# Side-chain changes at a nanobody interface with SoxZ

## The starting design

The starting design is a 120-residue nanobody that lies against several strands and an adjoining loop of its target, the sulfur oxidation protein SoxZ from Campylobacterota. All complexes described here are models, and the outcomes drawn from them are predicted rather than measured.

Target sequence: MAKMKIKAKEKGGVVKVKAMFTSLMADKEESIKKGIKPEYIKYIVAKVNDAVVFEVSTSGFMSENPLVKFKFNGKSGDEITFTTIDNNEKTETGSEKIK

Starting nanobody: DVQLVESGGGLVQAGGSLRLSCAASGFTSSSSIMYWGRQAPGKGREWVSGISTSDVGEAYASSVKGRFTISRDNAKNTLYLQMNNLKPEDTALYYCAKYVLDYGRYYDYWGQGTQVTVSS

Numbering is sequential along each chain and follows no antibody scheme. The binder's Val56, Glu58 and Tyr60 pair their backbones with target Lys71, Lys69 and Leu67, as neighboring strands do in a sheet. Binder Ile33, Tyr35 and Tyr99 gather around target Ser57, while framework residues Arg45 and Trp47 meet the target loop running from Thr58 to Pro66. In CDR3, Tyr106 rests against target Lys42, Ile85 and Glu89.

Each variant is built on, and compared with, the best design so far, called the template.

## Y106P

Predicted affinity rises with Y106P. The CDR3 tyrosine spans target Lys42, Ile85 and Glu89, whereas proline only grazes Lys42. The contacts do not explain the gain, although proline's restricted backbone may suit the loop in this setting. The variant becomes the template.

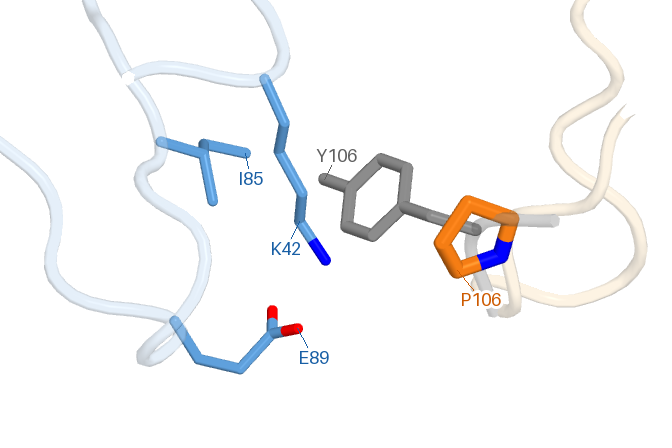
Y106P beside target Lys42, Ile85 and Glu89, with the old side chain gray, the new one orange and target residues blue. The close-ups each come from a single predicted structure, whose polar contacts are dashed; the text goes by what most predictions agree on, which may be fewer bonds.

## T53R+Y103G+P106Y

Computed binding goes up sharply with T53R+Y103G+P106Y. In CDR2, Thr53 hardly reaches target Glu55, but the longer, positively charged arginine forms a salt bridge with it. Binder position 103 has no stable contact before or after, and the restored Tyr106 lies more fully against target Lys42 than proline does. Binder Val56 loses its packing against target Phe54. The salt bridge is a plausible contributor, though no variant isolates it. All three changes are carried forward.

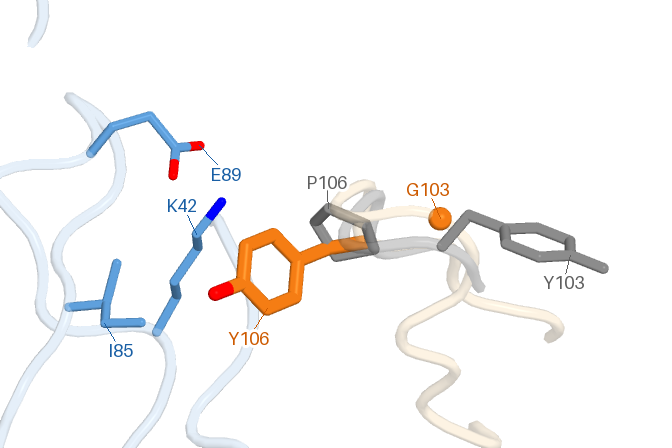
P106Y and Y103G, with target Lys42, Ile85 and Glu89.

## V56Y+G57L+Y99V

V56Y+G57L+Y99V ranks far worse. In the template, binder Val56 contacts target Phe70, binder Gly57 skims target Phe54, Lys69 and Phe70, and binder Tyr99 meets target Tyr43 and Ser57. The variant cannot be placed reliably on SoxZ. Added bulk in CDR2 or loss of the CDR3 ring could each be responsible.

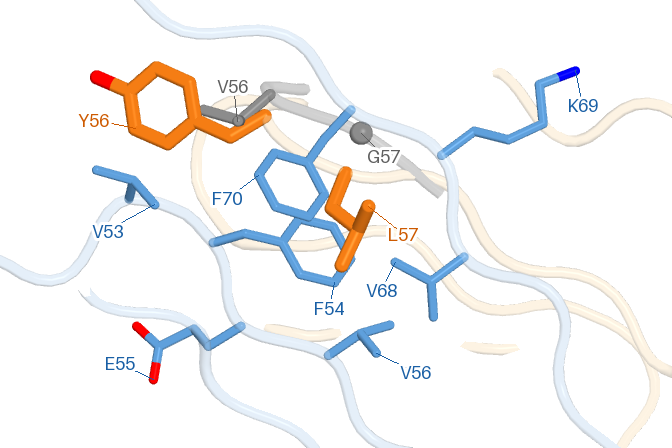
V56Y and G57L laid onto the template's pose, near target Phe54, Lys69 and Phe70.

## G50Y

G50Y is predicted to impair binding severely. This CDR2 glycine lies just within reach of target Val56 and Ser57, and tyrosine yields no dependable complex. There is probably too little room here for an aromatic ring.

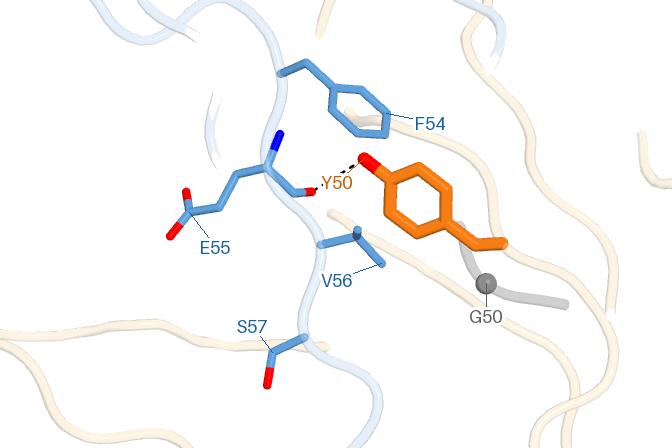
G50Y with target Phe54, Glu55, Val56 and Ser57.

## E58D

With E58D, predicted affinity falls. Both acidic residues make the same backbone hydrogen bond from CDR2 to target Lys69, so the contacts leave the loss unexplained. Aspartate's lower preference for strand conformations is one possible cause.

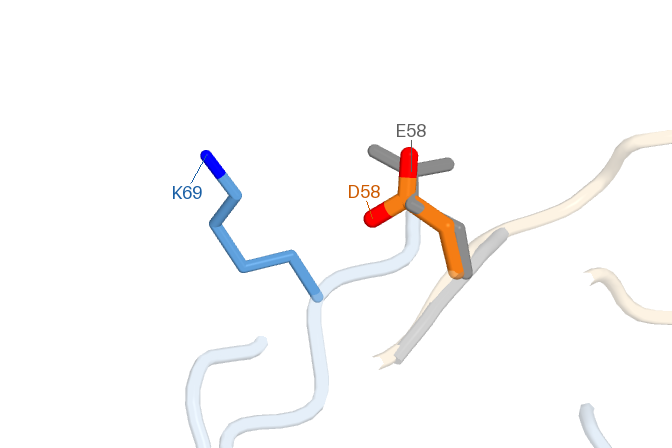
E58D opposite target Lys69.

## I33Y+V56Y+G57A

Computed binding goes down steeply for I33Y+V56Y+G57A. Ile33 of CDR1 normally sits against target Glu55, Val56 and Ser57, and the two CDR2 residues lie by target Phe70. With all three enlarged, the binder has no well-defined placement. Crowding is a reasonable inference, but it cannot be assigned to one site.

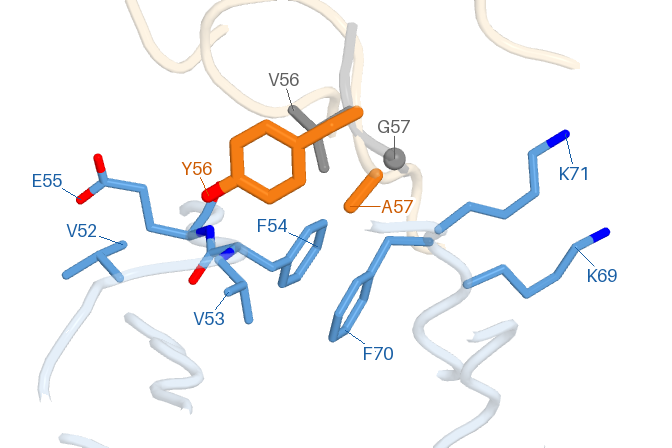
V56Y and G57A superimposed on the template's pose, with target Phe54, Lys69, Phe70 and Lys71.

## I33Q+V56R+Y106P

The variant I33Q+V56R+Y106P ranks much worse than the template. Binder Gln33 stays against target Glu55 and Val56 and hydrogen-bonds to the backbone of Ser57. Binder Arg56 bonds to the target backbone at Val52 and Lys71, while proline at 106 gives up the tyrosine's contact with target Lys42.

Elsewhere, binder Tyr35 and Ser52 gain hydrogen bonds to the target backbone, but Tyr35 and Trp47 lose their packing against target Ser59. The new polar contacts may not repay the cost of shedding water and losing nonpolar contact.

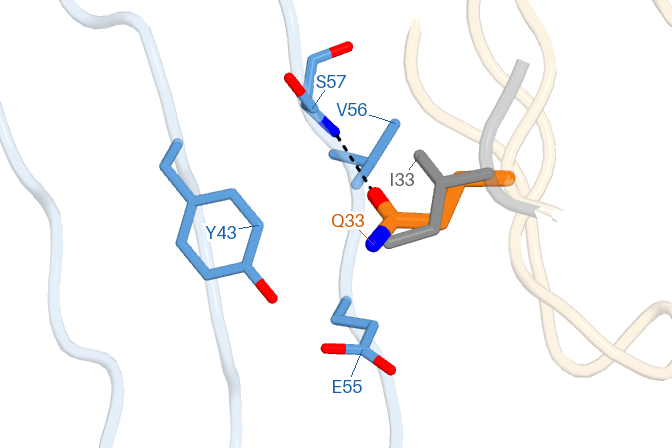
I33Q among target Tyr43, Glu55, Val56 and Ser57.

## G57T

G57T alone produces a large fall in predicted affinity. The glycine makes glancing contact with target Phe54, Lys69 and Phe70, and threonine leaves the binding mode uncertain. Together with the leucine and alanine variants, this suggests that the site needs glycine's small size or backbone freedom.

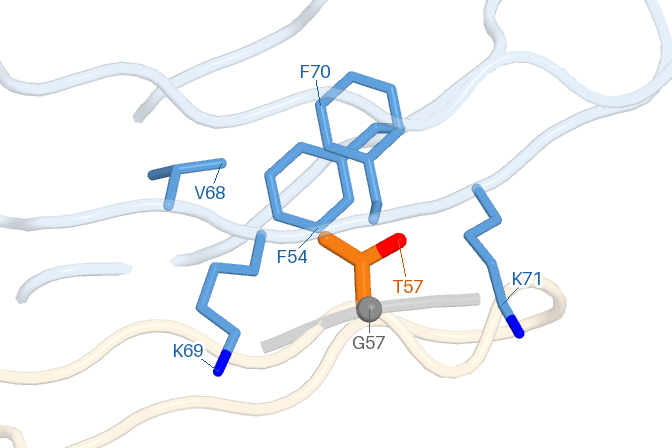
G57T laid onto the template's pose, beside target Phe54 and the strand from Val68 to Lys71.

## S52N

S52N also ranks far worse. The small CDR2 serine fits against target Phe54, whereas asparagine gives no trustworthy arrangement of the two proteins. Its larger amide may be hard to accommodate beside the ring.

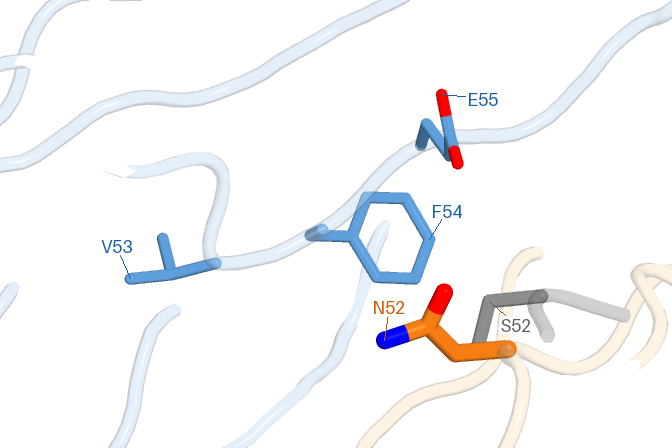
S52N with target Val53, Phe54 and Glu55.

## I33P

Predicted affinity falls sharply with I33P. Isoleucine covers target Glu55, Val56 and Ser57, and the proline variant has no reliable position on the target. Proline has less reach and lacks a backbone NH, so it may disturb both this contact and the shape of CDR1.

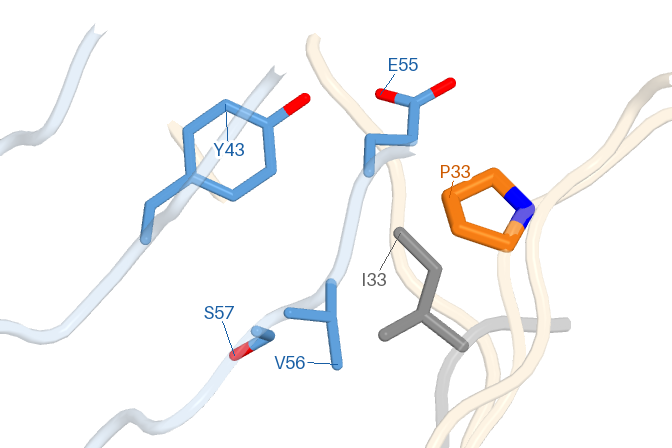
I33P with target Tyr43, Glu55, Val56 and Ser57.

## Y99F

Y99F is predicted to improve binding. The CDR3 ring remains against target Tyr43 and Ser57 without its hydroxyl. Around it, binder Tyr106 gains contact with target Ile85, and binder Trp110 meets target Phe61 as binder Tyr35 and Tyr95 leave it. The gain may reflect this resettling, or a site that prefers a nonpolar ring. Phe99 enters the template.

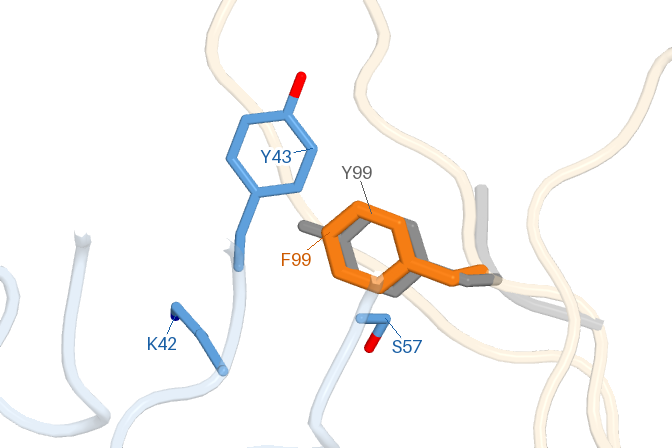
Y99F beside target Lys42, Tyr43 and Ser57.

## S29V+R105S+Y106P

Against the new template, S29V+R105S+Y106P ranks far worse. Binder positions 29 and 105 make no lasting target contact in either form. Proline at 106 keeps target Lys42 but gives up Ile85 and Glu89. Because Y106P is favorable in the starting design, either its effect depends on the surrounding sequence or the other changes do indirect harm.

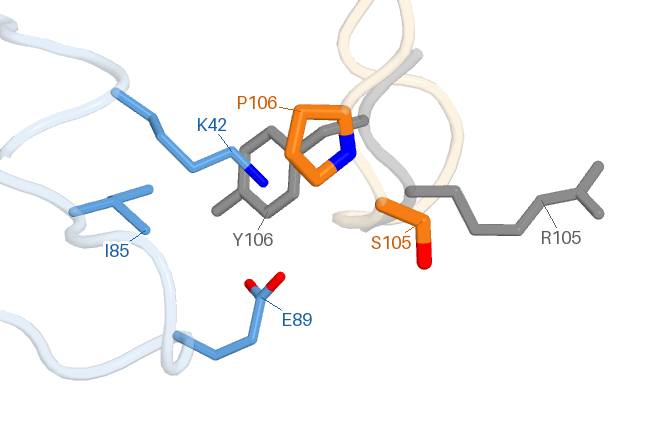
Y106P and R105S, with target Lys42, Ile85 and Glu89.

## A59Y

A59Y sends computed binding far down. The alanine's methyl group tucks against target Val56 and Val68, between binder residues that pair with the target strand. Tyrosine gives no credible complex, probably because its ring cannot fit while that pairing holds.

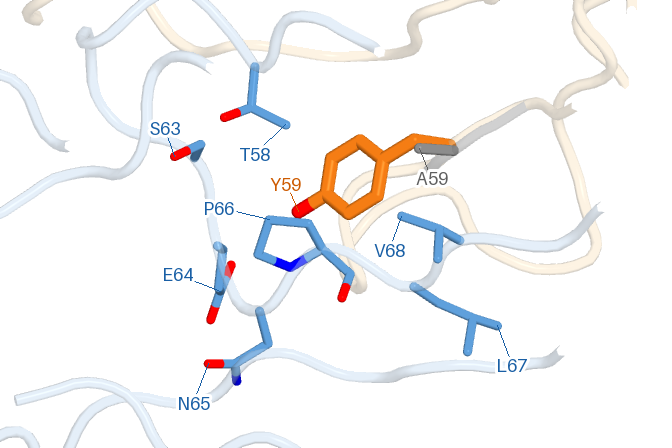
A59Y placed on the template's pose, with target Thr58 and the segment from Ser63 to Val68.

## Y106S

A large fall in predicted affinity follows Y106S. Serine hydrogen-bonds to target Lys42 but does not cover Lys42, Ile85 and Glu89 as tyrosine does. Binder Trp47 also loses contact with target Met62 and Ser63, and binder Ser62 shifts its backbone pairing from target Glu64 to Asn65. Lost bulk alone is an incomplete explanation given proline's earlier gain; serine may offer neither tyrosine's surface nor proline's rigidity.

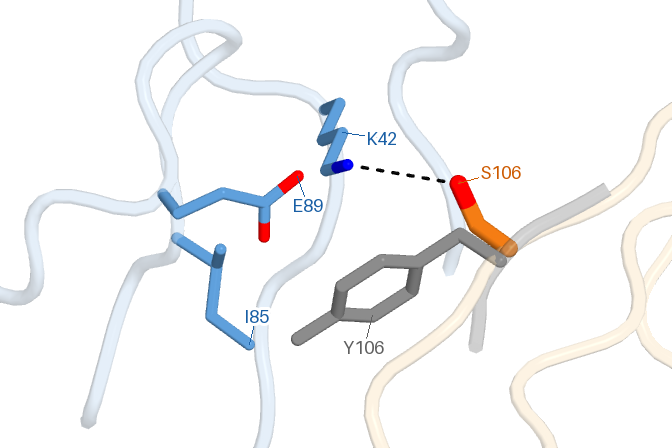
Y106S with target Lys42, Ile85 and Glu89.

## E58V

E58V leaves computed binding essentially unchanged, and the template keeps glutamate. The backbone hydrogen bond to target Lys69 persists, so the negative charge appears dispensable. Valine suits strands well, which fits the idea that aspartate's penalty is conformational.

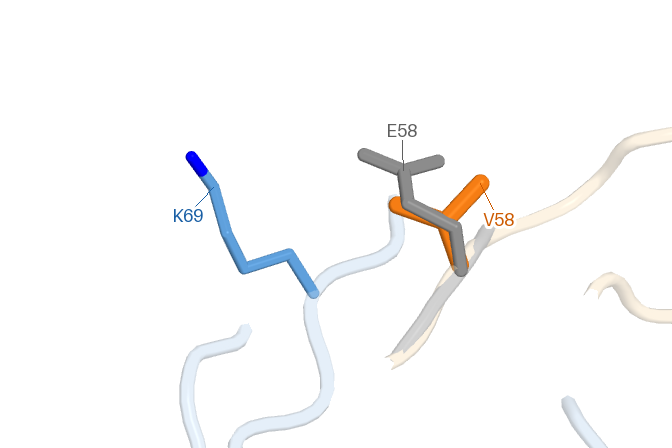
E58V opposite target Lys69.

## I33L

I33L is predicted to impair binding greatly. Leucine retains target Glu55 and Val56 but trades Ser57 for Tyr43. Binder Ser52 gains a hydrogen bond to the backbone of target Glu55, while binder Ser62 loses its bonds to target Glu64. The two side chains are isomers, so branching seems to matter, perhaps by setting how the whole nanobody sits.

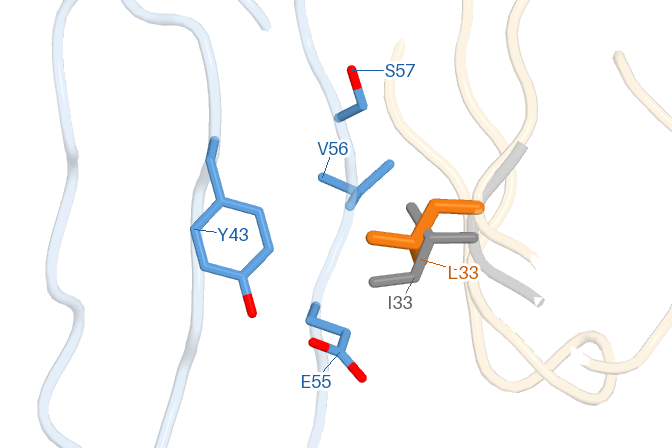
I33L among target Tyr43, Glu55, Val56 and Ser57.

## I33Y+S52K+F99W

The combination I33Y+S52K+F99W ranks far worse. It enlarges the binder residues facing target Glu55 to Ser57, Phe54 and Tyr43, respectively, and no convincing complex emerges. The center of the interface is plausibly overfilled, but the effect of each change cannot be separated.

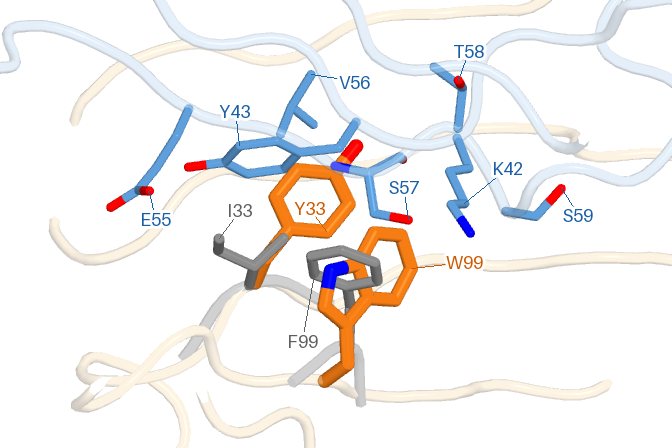
F99W and I33Y laid onto the template's pose, with target Lys42, Tyr43 and Glu55 to Ser59.

## V56D

With V56D, computed binding goes down substantially. The CDR2 valine only brushes target Val53, Phe54, Phe70 and Lys71 in this template; aspartate lies against Lys71 and pairs with its backbone. Binder Ser52 gains a bond to target Glu55, but binder Trp47 and Ser62 lose hydrogen bonds to target Met62 and Glu64, respectively. A charge near nonpolar residues, or the looser hold on the loop, may outweigh the new contacts.

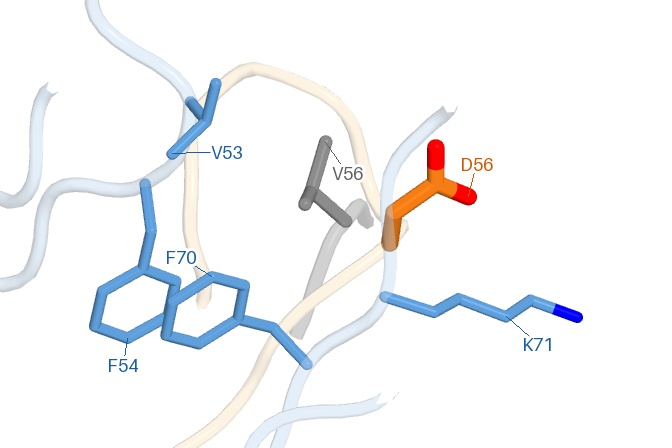
V56D with target Val53, Phe54, Phe70 and Lys71.

## Y35F

Predicted affinity falls with Y35F. Either CDR1 ring rests against target Ser57 and Ser59, so the contacts show no clear cause. The tyrosine hydrogen-bonds to the backbone of target Ser59 in some other models, including the starting design, which hints at a role for its hydroxyl.

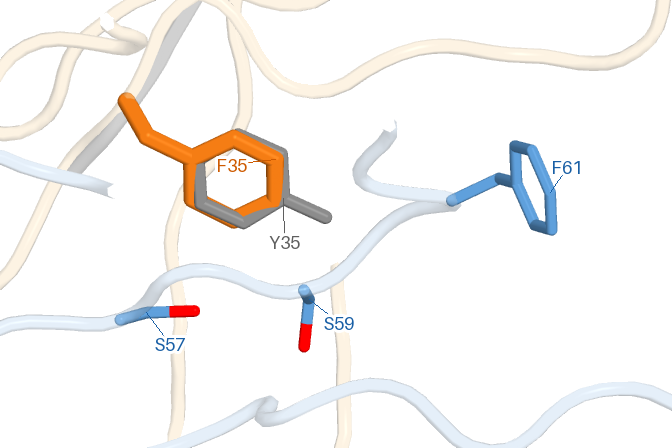
Y35F beside target Ser57, Ser59 and Phe61.

## The best-ranked design

The best design is the Y99F variant, which carries T53R+Y99F+Y103G relative to the start and ranks far better than it. Its interface is modeled with confidence.

Final sequence: DVQLVESGGGLVQAGGSLRLSCAASGFTSSSSIMYWGRQAPGKGREWVSGISRSDVGEAYASSVKGRFTISRDNAKNTLYLQMNNLKPEDTALYYCAKFVLDGGRYYDYWGQGTQVTVSS

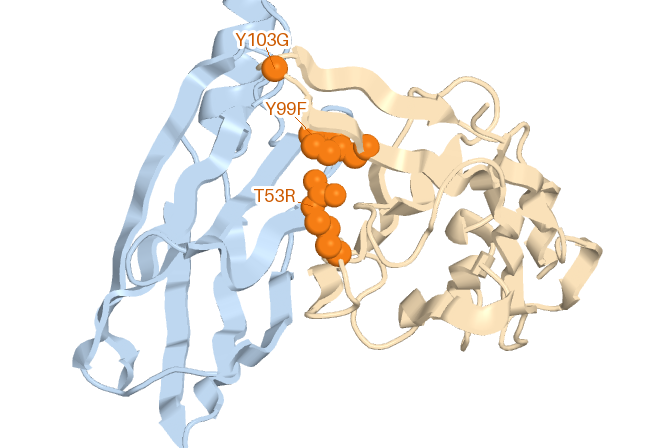
The final complex, with SoxZ pale blue, the nanobody pale orange and the side chains that differ from the start as orange spheres.

## What SoxZ asks of a binder

The predictions favor a binder that pairs its backbone at positions 58 and 60 with target Lys69 and Leu67, and holds the target loop through framework Arg45, Trp47, Ser62 and Trp110. Around target Tyr43 and Ser57, they favor branched isoleucine at binder position 33, tyrosine at 35 and phenylalanine at 99. Tyrosine is preferred to serine at 106 in the final setting. Arginine at 53, opposite target Glu55, and glycine at 103 are supported only as part of a combined change.

In CDR2, the models favor keeping Gly50, Ser52, Gly57 and Ala59 small, with valine at 56 and either glutamate or valine at 58. They disfavor bulk at the small positions, aspartate at 56 or 58, and leucine or proline at 33. Extra hydrogen bonds do not raise predicted affinity in these variants when they come with a poorer fit against the target loop.